Q: How does a binder grip a site where nonpolar side chains and exposed backbone lie between acidic residues? The target is a neutral zinc metallopeptidase from Alphaproteobacteria, and the binder is a helical miniprotein of 85 residues.

Target: MTAPDLERFDALARAAYQRLPAAFRALCGNVVIHVAEEPEPEILREMGISDPLELSGLFEGVPFGEAEDAAPSHVHLYRRAILAEAAEEGIGLEELVTHVLVHEIGHHFGLSDEDMHAIEEAAE

Starting binder: SEEQAEEEAGLNLAEAKAHFDDVMDNRIPEVERQLAEARAAYEEEGSEELRERIEELERELRELQKRFMRLNQLVAERKKEAAAQ

Folding the sequences together gives this model.
Amino acid sequence: MTAPDLERFDALARAAYQRLPAAFRALCGNVVIHVAEEPEPEILREMGISDPLELSGLFEGVPFGEAEDAAPSHVHLYRRAILAEAAEEGIGLEELVTHVLVHEIGHHFGLSDEDMHAIEEAAE
Amino acid sequence: SEEQAEEEAGLNLAEAKAHFDDVMDNRIPEVERQLAEARAAYEEEGSEELRERIEELERELRELQKRFMRLNQLVAERKKEAAAQ
Repeated sequence: MTAPDLERFDALARAAYQRLPAAFRALCGNVVIHVAEEPEPEILREMGISDPLELSGLFEGVPFGEAEDAAPSHVHLYRRAILAEAAEEGIGLEELVTHVLVHEIGHHFGLSDEDMHAIEEAAE
Repeated sequence: SEEQAEEEAGLNLAEAKAHFDDVMDNRIPEVERQLAEARAAYEEEGSEELRERIEELERELRELQKRFMRLNQLVAERKKEAAAQ
């Protein structure tokens, strides 16, 4: 299949997310997946990125450990950047989307190793 | 563990991908299955033995999730190294 359009890309991203282990998905609470061709110009400006093809995904939400209210987390996947990266690396699109999802979720979770220890102590 | 993370840091790209896939497709799902079974059994017969097993499985799951994220990061790093060559 040649490159999927945005609707097919959205379906692929949702399937990739659902393929992640349930326990891993639960780490970040409710997650809403958004797809777009490119990031909003304001986002690129705030991140200091001049080329939209350099940003494949973005995690937006309350950082782990900063709020007790469970607002949903938002994961953005950018179709043009992901397609370009997949073509450059010669890898399957679903495989790349999986790694981008884990990367974005892991940044949120990985920055909270200290918080994981605190949660573990509280539960015991 | 730090020792496991250091050993993983020595993996090449193909090895890192294989370990990532194994953790994602096999290791975490198996622990999830065992945990679900232990929790169901505990709900019926609430024993200290089952409680201890659940706690052990929960610890194993947390370690696998940390490993999953480390392997994903390692794959990304190895891809960058390969692209730079």

A: The starting design lays helices 2 and 3 across the target's Pro21, Phe24, His99 and Val102, with salt bridges around them. Every structure and outcome here is computed, and none has been confirmed by experiment.

Q: Call the best design so far the parent. Does M24Y/K79Y outperform it at binding?

A: No, it is predicted to underperform badly. In the parent, Met24 on helix 2 rests against target Arg19, Leu20, Pro21 and Thr98, while Lys79 on helix 3 pairs with target Glu89. The variant has no reliable placement. A rigid ring may not fit where methionine bends, though either edit could be responsible.

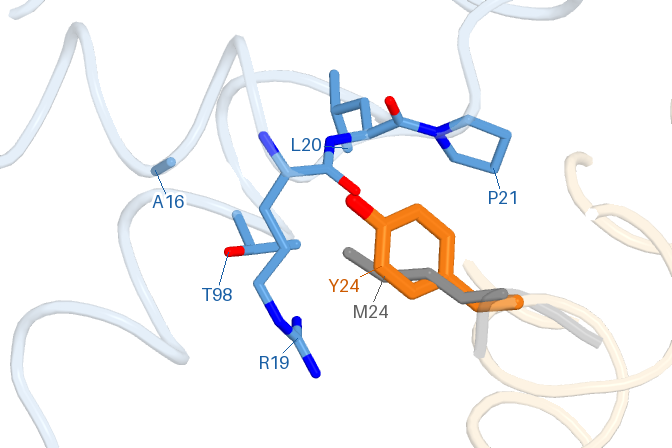
M24Y on the parent's pose near target Arg19, Pro21 and Thr98, with the old side chain gray, the new one orange and target residues blue. Throughout, dashed lines are the polar contacts of just the one model drawn; the text follows the consensus of the predictions, so the two can differ.

Q: Does M24F/I28K give the target a stronger partner?

A: No, a far weaker one is predicted, with no dependable pose. Binder position 24 again receives a ring, and a charge replaces Ile28, which covers target Pro21. Either could spoil the nonpolar fit.

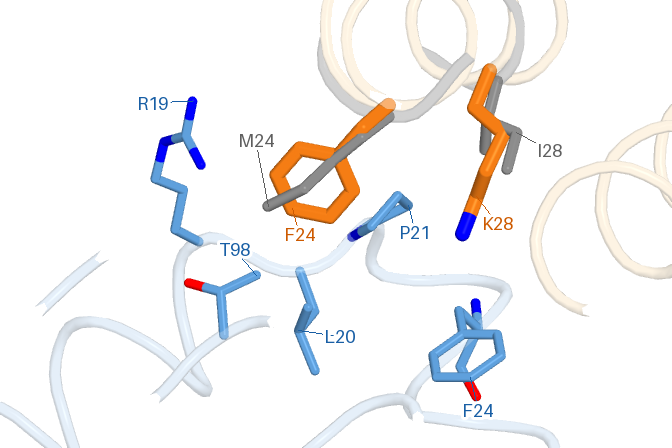
M24F/I28K on the parent's pose near target Leu20, Pro21 and Phe24.

Q: Does N72Q/V75S retain, exceed or fall short of the parent's binding?

A: It falls far short in the prediction. On helix 3, Asn72 hydrogen-bonds to both backbone and side chain of target His99, and Val75 leans on the same histidine. The variant's contacts are uncertain, but glutamine may be too long for those bonds, and serine offers less nonpolar surface.

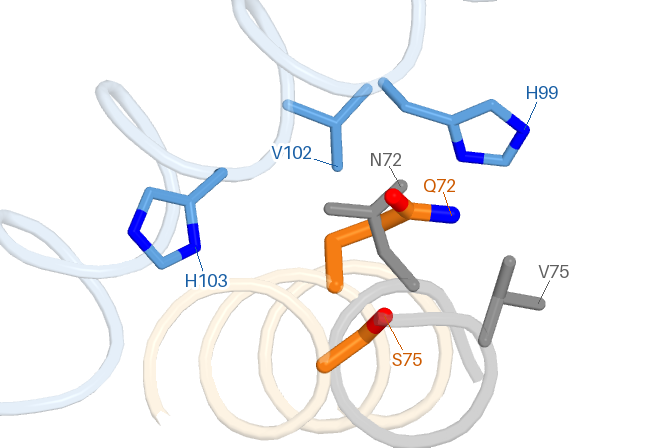
N72Q/V75S on the parent's pose near target His99, Val102 and His103.

Q: In what direction, if any, does Q65L/K66Q move binding?

A: Sharply upward, as modelled, and this becomes the parent. On helix 3, Leu65 gives up glutamine's hydrogen bond to the backbone of target Ala23 but touches both Ala23 and Phe24. Gln66 meets target Met116, where lysine had no steady partner. Better nonpolar coverage is a plausible reason, though the edits share the credit.

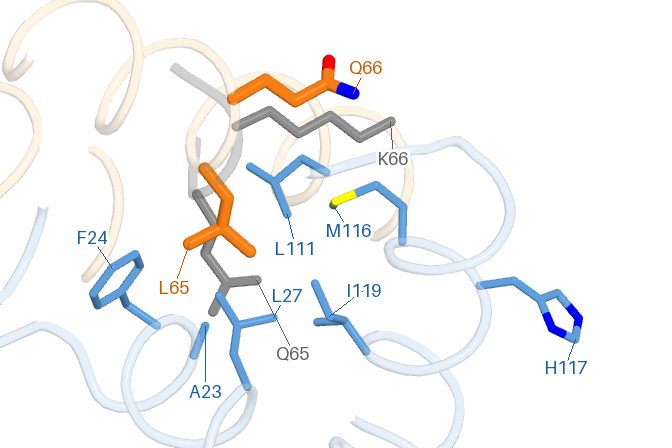
Q65L/K66Q near target Ala23, Phe24 and Met116.

Q: Does F20H/M24I outperform this new parent?

A: No, predicted binding is much worse, and no clear pose emerges. Phe20 on helix 2 lies against target Thr98 and His99. Histidine is more polar, and branched isoleucine may not follow the path of the binder's Met24.

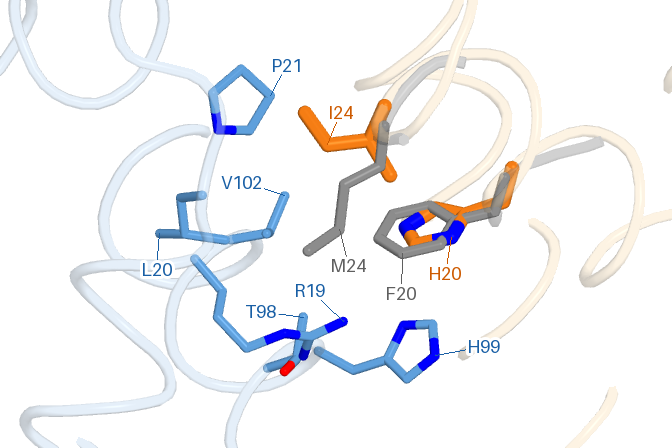
F20H/M24I on the parent's pose near target Pro21, Thr98 and His99.

Q: Would M69V/N72M make a stronger partner?

A: No, a much weaker one is expected. The parent's Met69 reaches target Phe24, Gly106 and Leu111. The variant cannot be placed reliably, but valine has less reach, and methionine cannot reproduce the hydrogen bonds of binder Asn72.

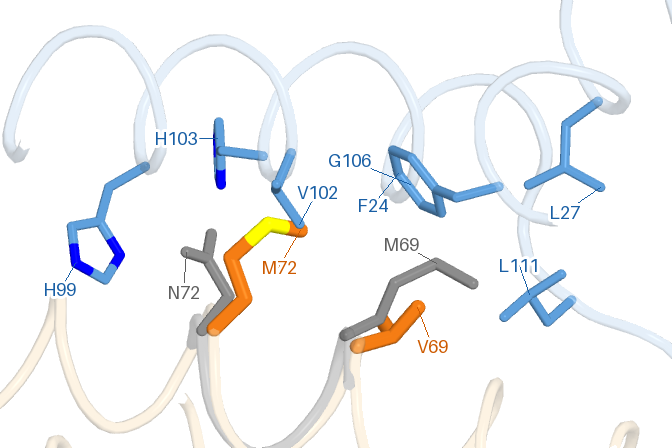
M69V/N72M on the parent's pose near target Phe24, His99 and Leu111.

Q: Does E8D/K79R match the parent, exceed it or fall short?

A: It exceeds the parent in predicted binding, and both edits carry forward. Arg79 loses lysine's salt bridge but lies against target Glu89 and now Ile91, while binder Ala83 also meets Glu89. Position 8 on helix 1 has no steady contact before or after. That suggests arginine's broader packing helps, although this round does not isolate it.

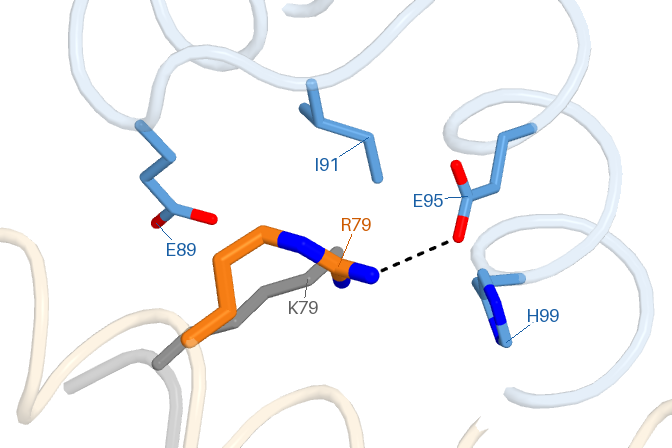
K79R near target Glu89 and Ile91.

Q: Which way, if any, does L61F/N72Y move binding?

A: Steeply downward in the prediction, leaving no trustworthy pose. Leu61 on helix 3 touches target Ala23, and Asn72 fits against target His99 and Val102. Aromatic rings may crowd either spot.

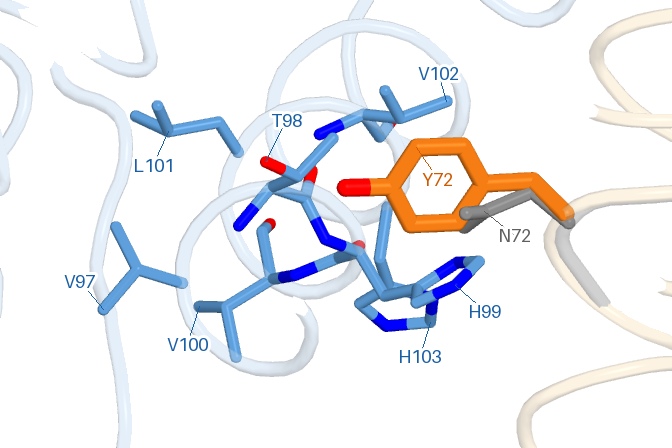
N72Y on the parent's pose near target His99 and Val102.

Q: Does E32Y/R62S outperform the parent?

A: No, they are predicted to perform alike, so the parent stays. On helix 2, Tyr32 still touches target Ala22 and Ala23, without glutamate's hydrogen bonds to their backbone. On helix 3, Arg62 contacts target Met116 and forms a salt bridge with Glu120, whereas serine only grazes them. Those polar links seem dispensable, unless the edits offset each other.

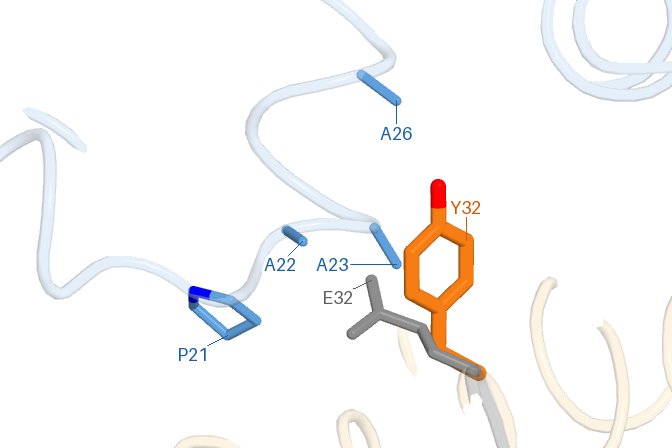
E32Y near target Ala22 and Ala23.

Q: Is R62D/Q66M a stronger partner for the target?

A: No, an equivalent one by prediction, and it is not kept. Asp62 has no lasting contact, Met66 leaves target Met116 and merely brushes Asp113, and binder Ala83 loses target Glu89. The contacts do not explain why these losses cost so little.

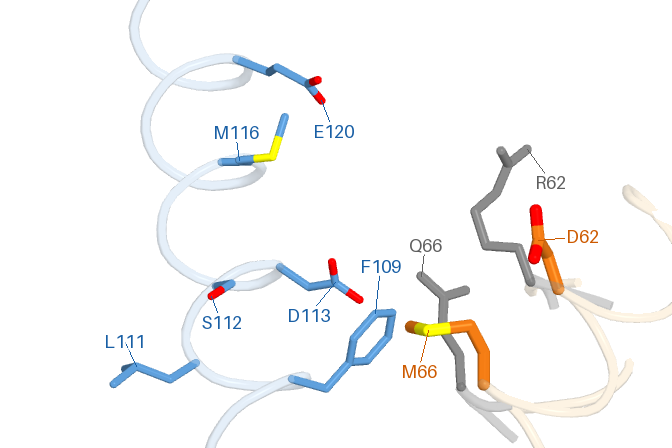
R62D/Q66M near target Asp113, Met116 and Glu120.

Q: Does E32L/V75Q retain, exceed or fall short of the parent's binding?

A: Its computed binding falls far short, with the pose unresolved. Leucine cannot make the side-chain hydrogen bonds of binder Glu32, but the Tyr32 variant manages without them. Suspicion therefore leans toward the longer, polar glutamine replacing valine beside target His99.

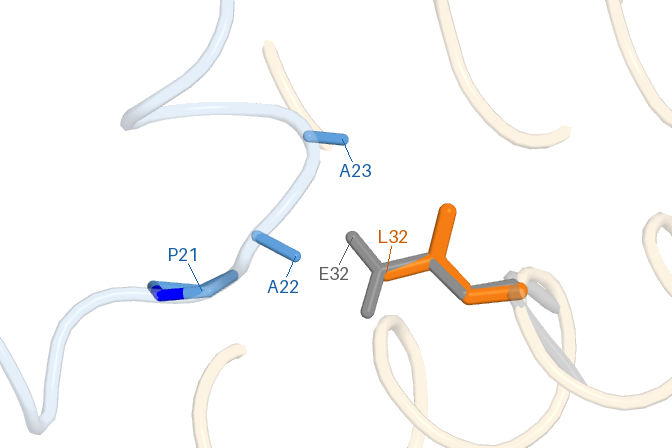
E32L on the parent's pose near target Pro21, Ala22 and Ala23.

Q: In what direction, if any, does E32K/L65S take binding?

A: Far downward, as modelled, with no settled placement. Serine probably cannot cover target Ala23 and Phe24 as Leu65 does. Lysine may also be unwelcome near target Ala22, since the exposed backbone at the start of a helix generally favors negative charge.

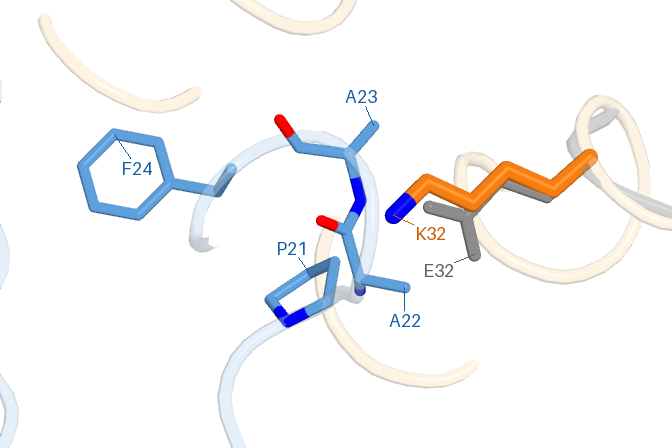
E32K on the parent's pose near target Ala22, Ala23 and Phe24.

Q: Does E58L/L61V bind better than the parent?

A: No, the predictions are alike, and the parent stays. On helix 3, Leu58 gains a contact with target Glu120 that glutamate lacked, while the shorter Val61 nearly loses target Ala23. Binder Arg62 adds a hydrogen bond to the backbone of target Leu111 and a salt bridge to Asp113, and binder Leu65 also reaches Leu111. These extra contacts bring no net gain.

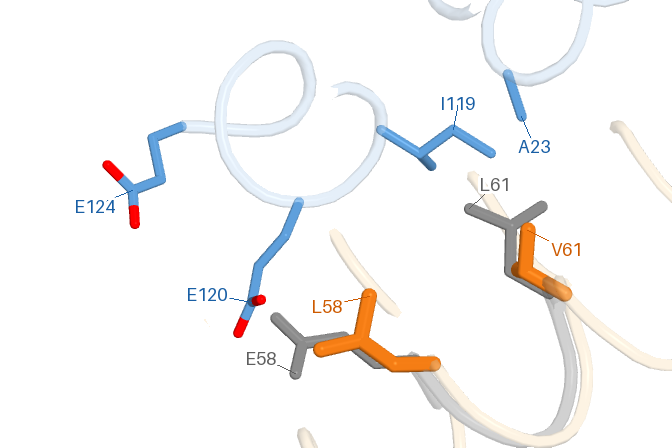
E58L/L61V near target Ala23 and Glu120.

Q: Does E32F/N72V offer the target a stronger partner?

A: No, a far weaker one is predicted, and its contacts are uncertain. Phenylalanine resembles the tyrosine tolerated at binder position 32, so the likelier cause is Val72, whose side chain cannot hydrogen-bond to target His99.

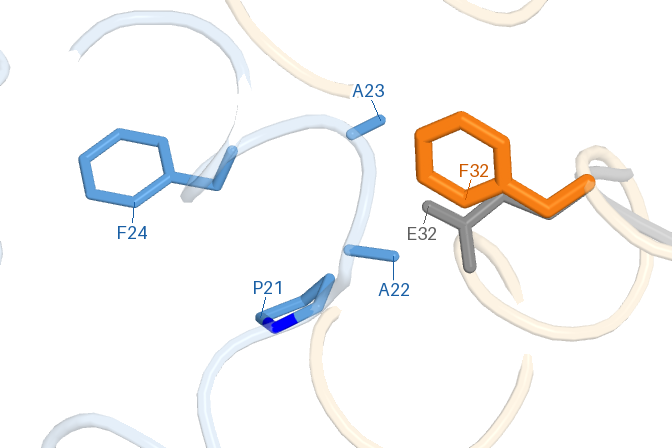
E32F on the parent's pose near target Ala22 and Ala23.

Q: Does R39L/E58Q keep, exceed or fall below the parent's binding?

A: It keeps about the same predicted binding and is not carried forward. Arg39 on helix 2 only skims target Ala123, and leucine makes no steady contact. Binder position 58 has none with either side chain, so both positions look peripheral.

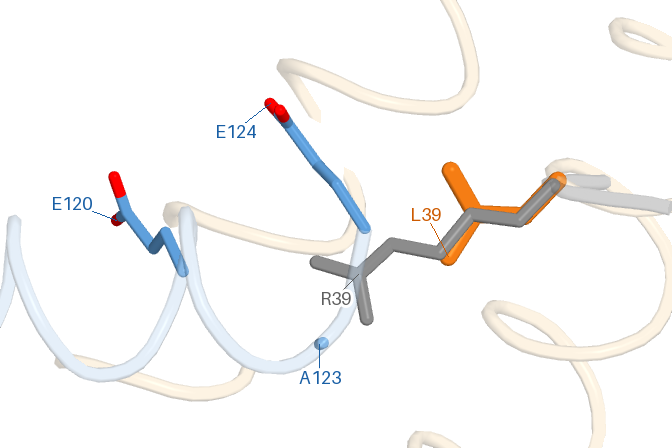
R39L near target Glu120, Ala123 and Glu124.

Q: Where, if anywhere, does E32D/F68R move binding?

A: Far downward in the prediction, with no credible pose. Phe68 on helix 3 nestles among target Pro21, Phe24 and Val102, where arginine would probably bury an unpaired charge. The shorter Asp32 may also fail to reach the target backbone.

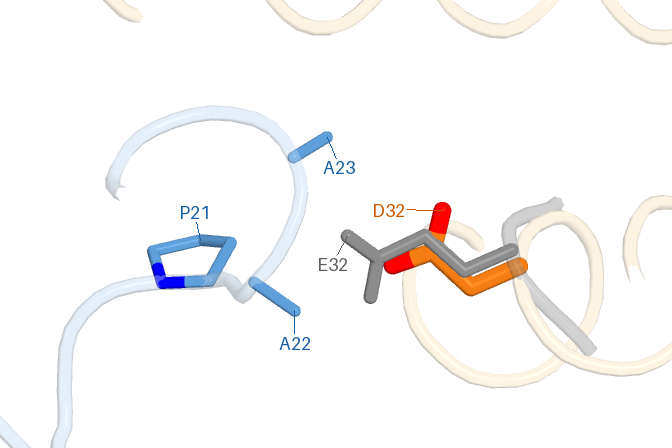
E32D on the parent's pose near target Pro21, Ala22 and Ala23.

Q: Does K17Y/E32R outperform the parent?

A: No, it is expected to underperform by a wide margin, and its placement is unclear. Tyrosine cannot preserve the salt bridge from Lys17 on helix 2 to target Glu95, and arginine brings positive charge to the helix start at target Ala22. Either could account for the loss.

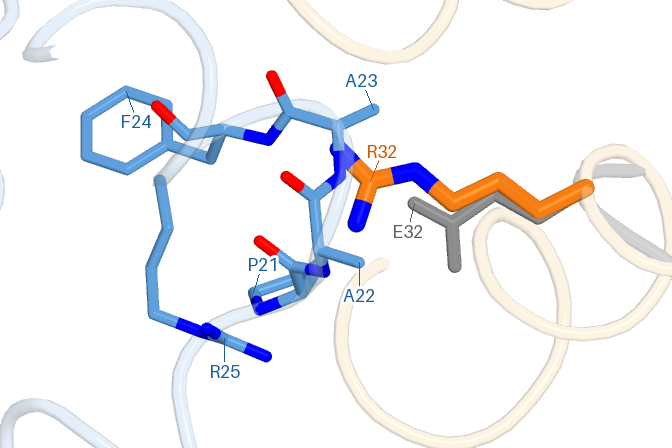
E32R on the parent's pose near target Ala22, Ala23 and Arg25.

Q: Which design ranks best overall?

A: The one carrying E8D/Q65L/K66Q/K79R. Its modelled interface is confident, and its predicted binding is far better than that of the starting design.

Its sequence is: SEEQAEEDAGLNLAEAKAHFDDVMDNRIPEVERQLAEARAAYEEEGSEELRERIEELERELRELLQRFMRLNQLVAERRKEAAAQ

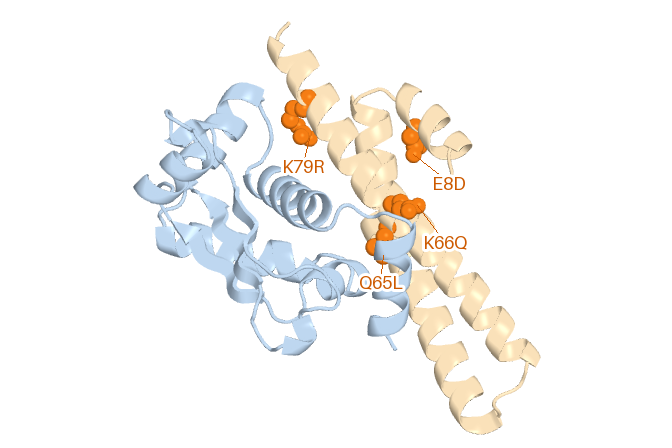
The whole final complex, with the target pale blue, the binder pale orange and the E8D/Q65L/K66Q/K79R side chains as orange spheres.

Q: What does this target want from a binder?

A: The predictions favor a nonpolar core of binder Phe20, Met24, Ile28, Leu65, Phe68 and Met69 over the target surface around Pro21, Phe24, Thr98 and Val102. At target His99, they favor a short hydrogen-bonding Asn72 beside a compact Val75. Toward the edge, they favor Lys17 opposite target Glu95 and Arg79 along target Glu89 and Ile91. Binder position 32 accommodates glutamate or tyrosine, while 39, 58, 62 and 66 look permissive.

They disfavor variants that put rings or branching at binder position 24, replace Asn72, or bring charged or polar side chains into the core or position 75. Because the edits come in pairs, each preference at a single position remains an inference.